Client: The target is the pyruvate dehydrogenase E2 component (dihydrolipoamide acetyltransferase) from Alteromonadaceae bacterium 2753L.S.0a.02.

Target sequence: MSMALCVLNQHMFSLIFKALNKAFVTDEKDAMEEESPEVIITEQSVIRVPNIGSQSAEIIEIHAKKGDIIKTDQVLIVLESEKCVLEIPSPYLCKIEEVLVHIGNIVSENDALIQVSPHS

Starting nanobody: EVQLVESGGGLVQPGGSLRLSCAASGSISSYLVLAWYRQAPGKGRELVAGITRNGLTEYADSVKGRFTISRDNAKNTLYLQMNSLRPEDTAVYYCAFIQAVRGLTRFRFYWGQGTLVTVSS

Folding the sequences together gives this model.
């Protein structure tokens, strides 16, 4: 699912930019694994649909369940829109409290996806 | 496979300006980030500036306010406007087109061959 690029928000780009600054590749075909800086939350929060470049998208995969400990950048949900398939990574190191959506749901920017809480 | 060719490097006095170009052999609109890196003699390659598909920009602290990254999708070209150049900006500048792999957890890089910028008094 690499045929179309999905839209980034500024927070995600700032994290990606820092990760890319640490990256070094000598072979243009190699993928590089990069650890993002941990973003710590201090209270319960809700992970929401980012700007997706279209009116709506369908949830086609869910990789999170209640009780999971999720690292920053771990993929939680996969959306499909008219333009692309978008993987939604976690912006935080966090614990999953509740998954608010199901496969097949149609969602739009800013709809709630997953309720999370601090982990340590 | 996209091919990237940098141009616009050269010798310039401190305080001067240069505009780098990176011409691509194909569409640039499908990449997550287009970026400029540089490598000074004896140092590792470092990220200078990046621009996303939807126009968000980020810069290394050392170049903020002096360098501007931009893109022209119709011409398949990435630019770096470098103003107020300093001797420490001397480096080979590389353009990079960056593709997300596995949902932003891994990246694939396509590199140009580089263009030399020398800033000397």
């Amino acid at each position: 699912m690499s045929m179309a690029l999905c839209v980034l928000n500024q927070h995600m780009f700032s994290l990606i930019f820092k990760a890319l600054n640490k990256a070094f590749v000598t072979d243009e075909k190699d993928a590089m694994e990069e650890e993002s800086p941990e973003v710590i939350i201090t209270e319960q929060s809700v992970i929401r649909v980012p700007n997706i470049g279209s009116q709506s998208a369908e949830i086609i995969e869910i990789h999170a369940k209640k009780g999971d400990i999720i690292k920053t950048d771990q993929v939680l949900i996969v959306l499909e829109s008219e333009k692309c398939v978008l993987e939604i990574p976690s912006p935080y190191l966090c614990k999953i409290e509740e998954v608010l959506v199901h496969i097949g749901n149609i969602v739009s920017e800013n709809d709630a996806l997953i309720q999370v809480s601090p982990h340590s | 496979e996209v091919q990237l060719v940098e141009s616009g490097g050269g010798l310039v006095q401190p305080g001067g300006s240069l505009r780098l170009s990176c011409a691509a052999s194909g569409s640039i609109s499908s990449y997550l980030v287009l970026a400029w890196y540089r490598q000074a003699p004896g140092k590792g390659r470092e990220l200078v500036a990046g621009i996303t598909r939807n126009g968000l920009t980020e810069y290394a602290d050392s170049v903020k306010g002096r360098f501007t990254i931009s893109r022209d999708n119709a011409k398949n070209t990435l630019y770096l406007q470098m103003n107020s150049l300093r001797p420490e900006d001397t480096a080979v500048y590389y353009c990079a087109f960056i593709q997300a792999v596995r949902g932003l957890t891994r990246f694939r890089f396509y590199w140009g061959q580089g263009t030399l910028v020398t800033v000397s008094s």

Consultant: The structures and binding effects discussed here are all predicted rather than measured.

Client: Does L56->N/E58->R/R108->K/F109->Y, in the binder's CDR2 and CDR3, favour or disfavour binding?

Consultant: The starting design, our template, has no reliable pose, so its contacts are unknown. The edits are predicted to disfavour binding and are dropped. The pose stays uncertain, and no single edit can be blamed.

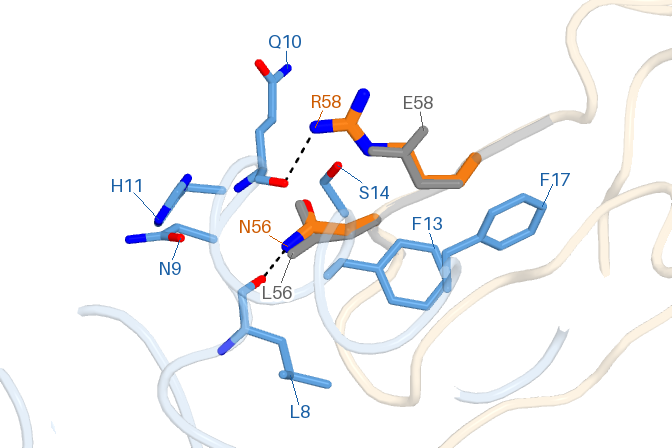
E58->R and L56->N near target Q10, F13 and F17, with old side chains gray, new ones orange and target residues blue. Here and below, any dashes link polar atoms that lie close in one sampled model; the text follows the consensus of the predictions, so the two can differ.

Client: Does R102->Y, in CDR3, make it a weaker binder?

Consultant: R102 has no trustworthy contacts either. The prediction is not weaker, just equivalent. The design still lacks a settled pose, and the template stays.

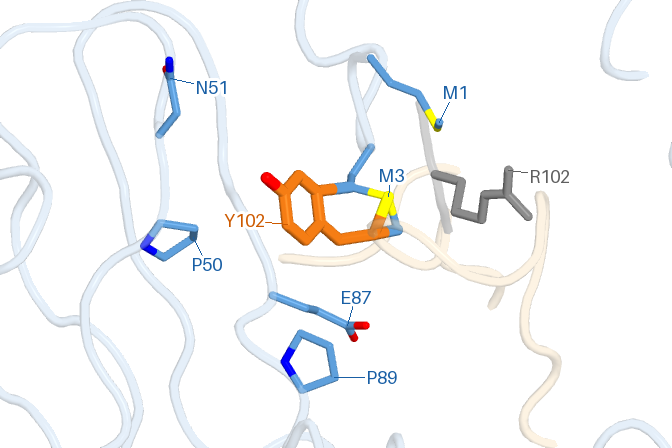
R102->Y near target M1, P50, E87 and P89.

Client: Would you expect Q99->R, also in CDR3, to help it engage?

Consultant: What Q99 touches is unknown. Yes, the edit should help, and this becomes the template. A credible pose appears, with R99 forming salt bridges to target E61 and E87 and lying against V78. Arginine's broad, positively charged tip probably anchors the loop at this acidic pair.

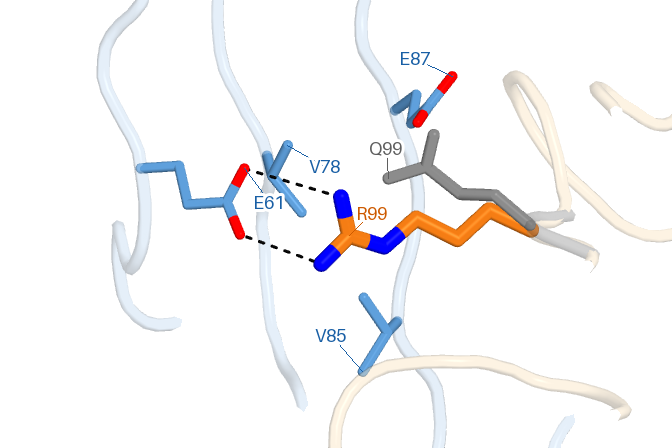
Q99->R with target E61, V78, V85 and E87.

Client: How does I51->L, in CDR2, affect binding?

Consultant: I51 only grazes target F13. Predicted binding is neither favoured nor disfavoured, so I51 stays. Leucine makes the same glancing contact, which may be why the shape matters little.

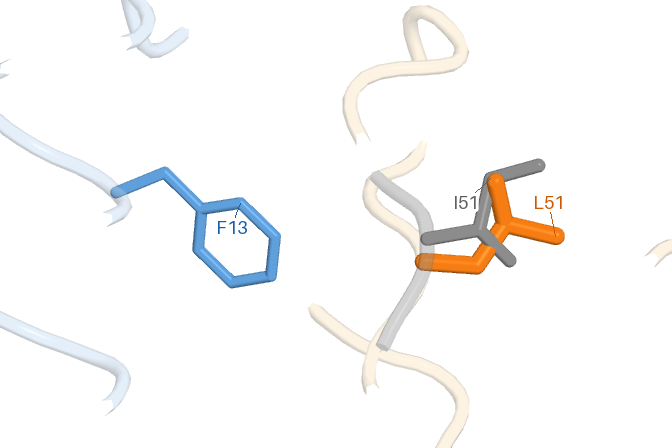
I51->L beside target F13.

Client: Is the binder weaker with R108->N, in CDR3?

Consultant: R108 makes a salt bridge to target E87 and a hydrogen bond to the target's D73 backbone. The design is modelled as equivalent, and R108 stays. Asparagine hydrogen-bonds to E87, perhaps compensating for the lost contacts.

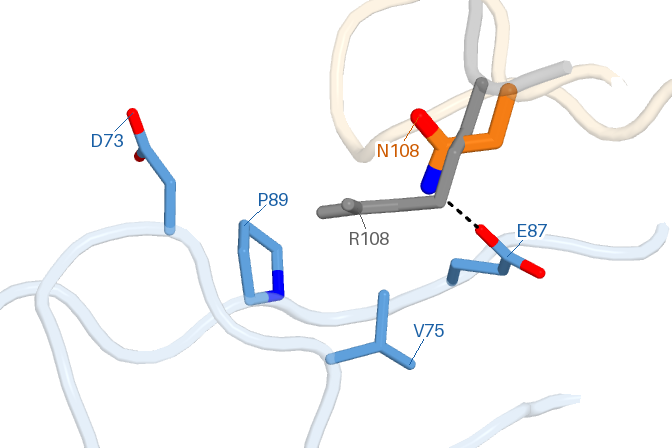
R108->N with target D73, V75 and E87.

Client: Would R99->E help engagement?

Consultant: R99 bridges target E61 and E87. No, this should hinder engagement, so the template stands. The pose becomes unreliable, plausibly because the two acids repel a third.

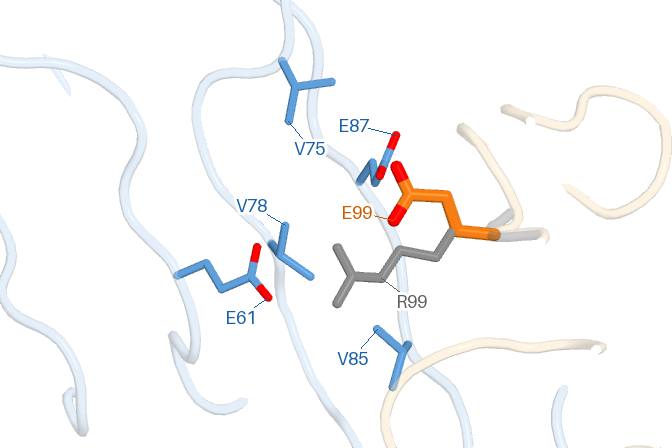
R99->E with target E61, V78 and E87.

Client: Comment on G50->E, in CDR2.

Consultant: G50 lies just within reach of target F13 and F17. The edit is computed to disfavour binding and is discarded. No dependable pose remains; a larger, charged residue probably fits poorly against those aromatic rings.

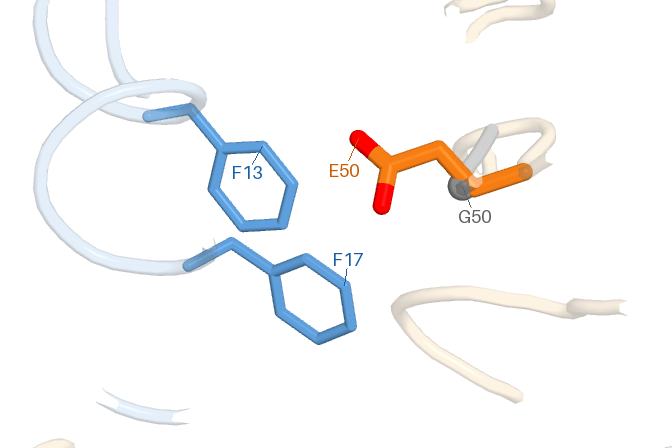
G50->E beside target F13 and F17.

Client: Might R99->T weaken the binder?

Consultant: Besides its salt bridges, R99 rests on target V78. Yes, a weaker binder is predicted, so R99 stays. The pose is again unresolved, and threonine is presumably too short, and lacks the charge, to hold the acidic pair.

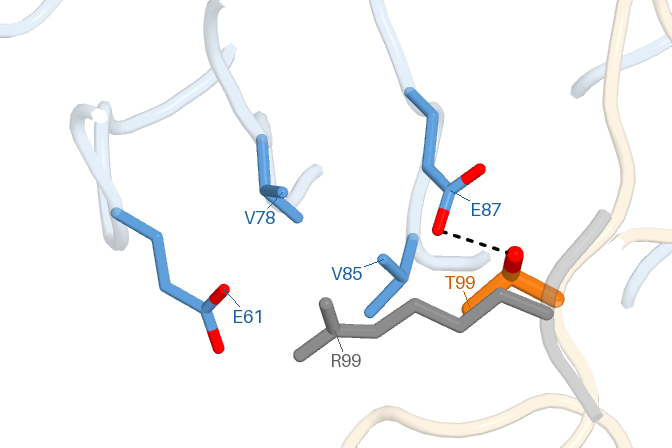
R99->T with target E61, V78 and E87.

Client: Would R102->Y help on the present template?

Consultant: R102 now touches target P89 and pairs backbone to backbone with E87. Yes, it should help, and Y102 joins the template. It keeps the backbone bond and nestles against target M1, P50, L86 and I88, although binder R106 loses a salt bridge to target D73. The same edit is neutral without R99, suggesting that the ring exploits this nonpolar patch only once the loop is anchored.

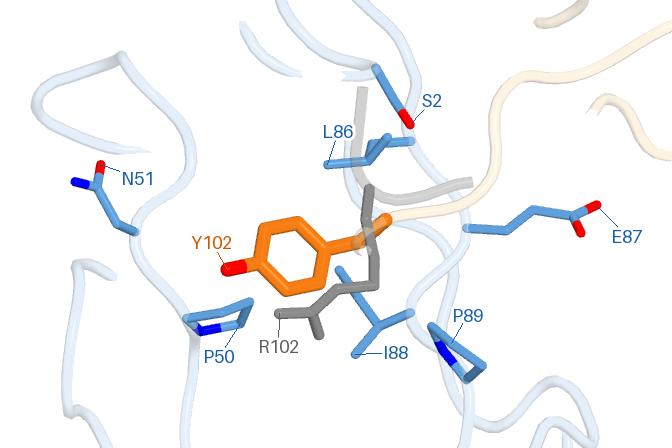
R102->Y with target P50, L86, E87 and I88.

Client: Does G50->V/I51->L/T57->I/R108->E favour binding?

Consultant: In CDR2, G50 and I51 skim target F13, and the T57 backbone hydrogen-bonds to target Q10. R108 now rests on target V75. The set is predicted to disfavour binding strongly and is dropped. No convincing pose survives. Valine may crowd the target's rings, or glutamate may repel target E87, but neither edit is tested alone.

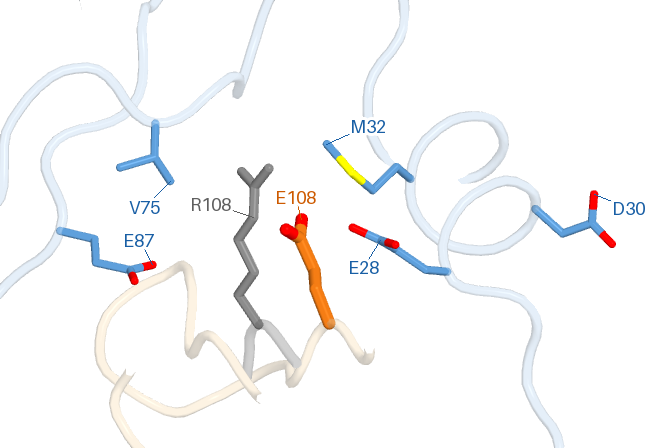
R108->E with target E28, D30, V75 and E87.

Client: Does N54->L, in CDR2, give a weaker binder?

Consultant: N54 hydrogen-bonds to the backbone of target L8. Expected binding is about the same, and N54 stays. Leucine finds no lasting partner, and binder L56 loses touch with target F13, so those contacts seem dispensable.

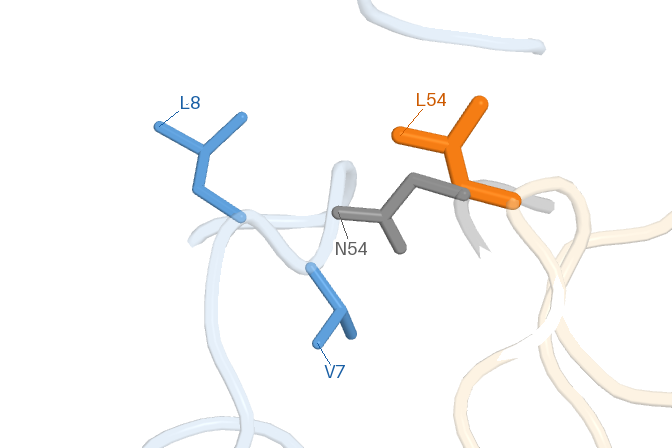
N54->L beside target V7 and L8.

Client: Would you expect R99->K to help?

Consultant: R99 reaches both target E61 and E87. No, this should hinder engagement severely, so arginine stays. Lysine holds E87 but loses E61 and V78. Binder Y102 also leaves target L86 and I88, and L56 leaves target L8, though F107 gains target I16. Since glutamine, glutamate and threonine also fall short, the site seems to need arginine's reach and forked tip as well as its charge.

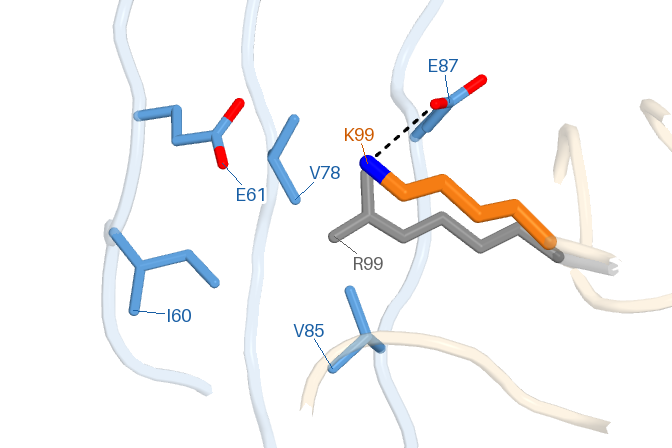
R99->K with target E61, V78 and E87.

Client: Is T57->S favourable or unfavourable?

Consultant: T57 bonds to target Q10 through its own backbone. The prediction is neither, and the template is unchanged. Serine keeps that bond, which likely explains the tolerance, even though binder L56 slips off target L8 and F13.

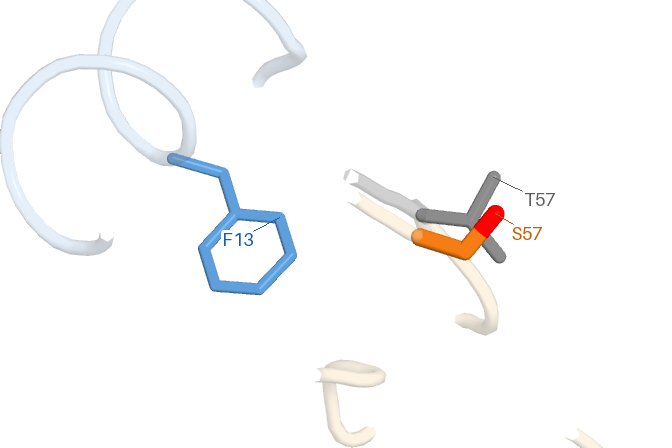
T57->S near target F13.

Client: I wonder whether G103->L, in CDR3, weakens binding.

Consultant: G103 only brushes target M1. Modelled binding is equivalent, so G103 stays. Leucine makes no persistent contact. Binder T52 gains target L8 and R106 regains target D73, without evident benefit.

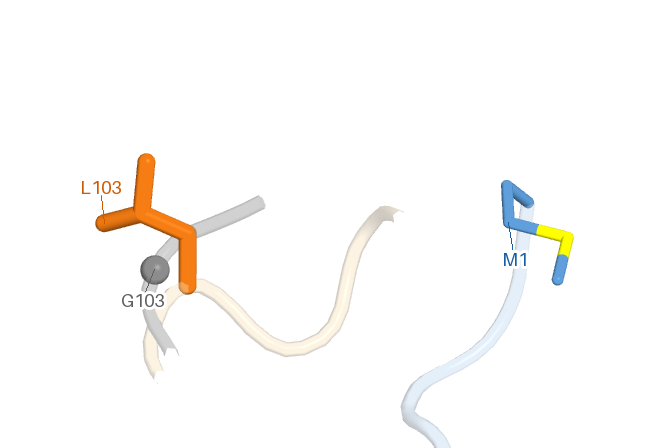
G103->L near target M1.

Client: Should L32->D, in CDR1, help the binder engage?

Consultant: L32 sits against target L5. Yes, it should, and D32 enters the template. Aspartate keeps L5, touches target V85 and hydrogen-bonds to its backbone, which leucine's side chain cannot do. That bond may explain the gain, but other contacts shift too. Binder T52, R99 and A100 pick up target V7, V85 and L5 respectively, while S30 loses target V85, and N54 and L56 lose target L8.

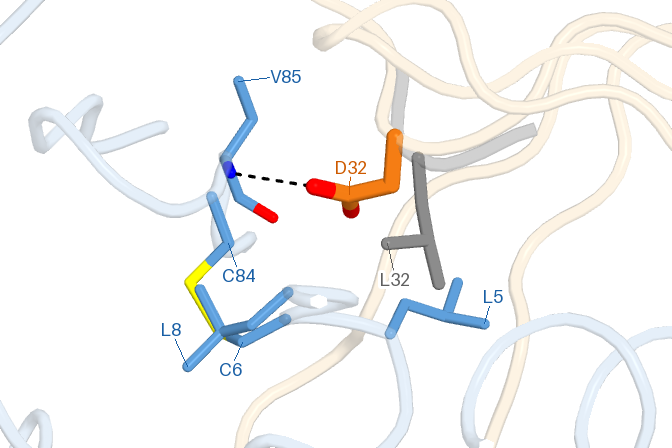
L32->D with target L5, C84 and V85.

Client: What does the neighbouring Y31->F do to binding?

Consultant: Y31 has only marginal contact with target V85. Removing its hydroxyl is predicted to disfavour binding, so Y31 stays. Phenylalanine is just as peripheral, and binder E58 even gains a hydrogen bond to target Q10. The contacts don't explain this result.

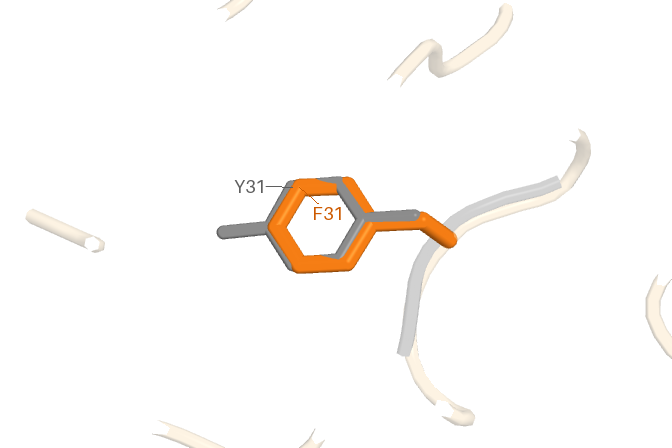
Y31->F, with no target residue near enough to draw.

Client: Does V33->I/L56->T/L104->N/R106->N make a weaker binder?

Consultant: V33, in CDR1, touches target F13 and L20, and L56 touches target N9 and F13. In CDR3, L104 grazes target M1 and S2, while R106 forms a salt bridge with target D73. Not weaker; it is predicted to be stronger, in fact, and all four edits are kept.

The larger I33 adds target L5 to its contacts, T56 lies against target Q10 and F13, and both asparagines hydrogen-bond through their backbones to target S2. Binder A100 and V101 also gain S2, and F107 gains target M1, while T52 loses target V7. A closer fit around the target's N-terminus may be responsible, but no one edit can take the credit.

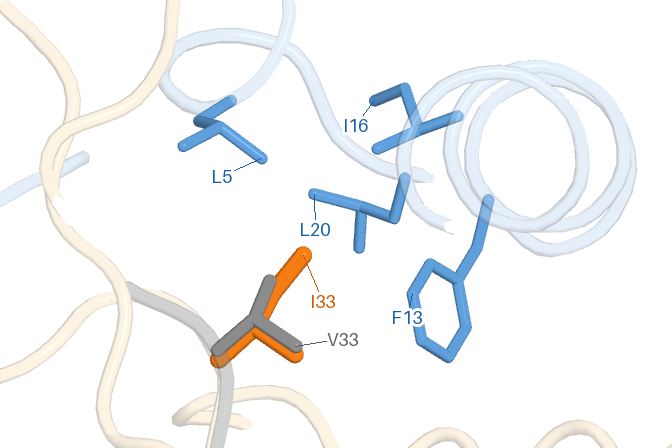
V33->I with target L5, F13, I16 and L20.

Client: Which design is best overall?

Consultant: This last one, which is predicted to bind far better than the start. It carries L32->D/V33->I/L56->T/Q99->R/R102->Y/L104->N/R106->N.

Final sequence: EVQLVESGGGLVQPGGSLRLSCAASGSISSYDILAWYRQAPGKGRELVAGITRNGTTEYADSVKGRFTISRDNAKNTLYLQMNSLRPEDTAVYYCAFIRAVYGNTNFRFYWGQGTLVTVSS

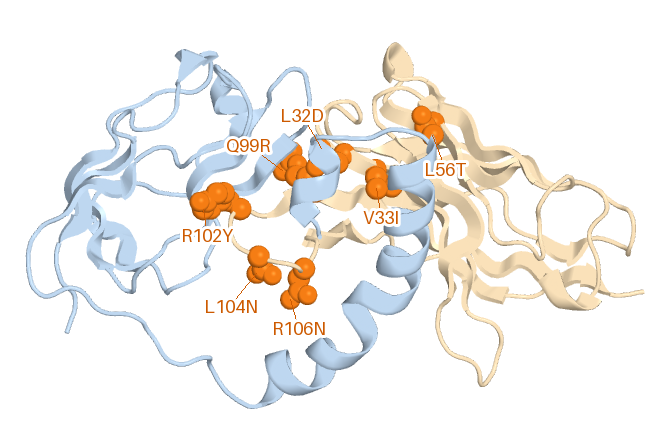
The final complex, with the target pale blue, the binder pale orange and side chains that differ from the start as orange spheres.

Client: So what does this target want from a binder?

Consultant: Above all, the predictions favour arginine at binder position 99, spanning target E61 and E87. With that in place, they favour tyrosine at 102 against target P50 and L86, and aspartate at 32 to bond with the target's V85 backbone. I33, T56, N104 and N106 are favoured as a group, with the CDR3 backbone bonding to target S2 as well as E87.

The target's hydrophobic helical face, including F13, F17, L20 and F24, is covered by nonpolar binder residues such as I33, L47, F107, F109 and W111, though none is tested alone.

The predictions argue against replacing R99, even with lysine, against phenylalanine at 31, and against glutamate, or possibly any bulk, at 50. The single edits at 51, 54, 57, 103 and 108 are tolerated but bring no expected gain.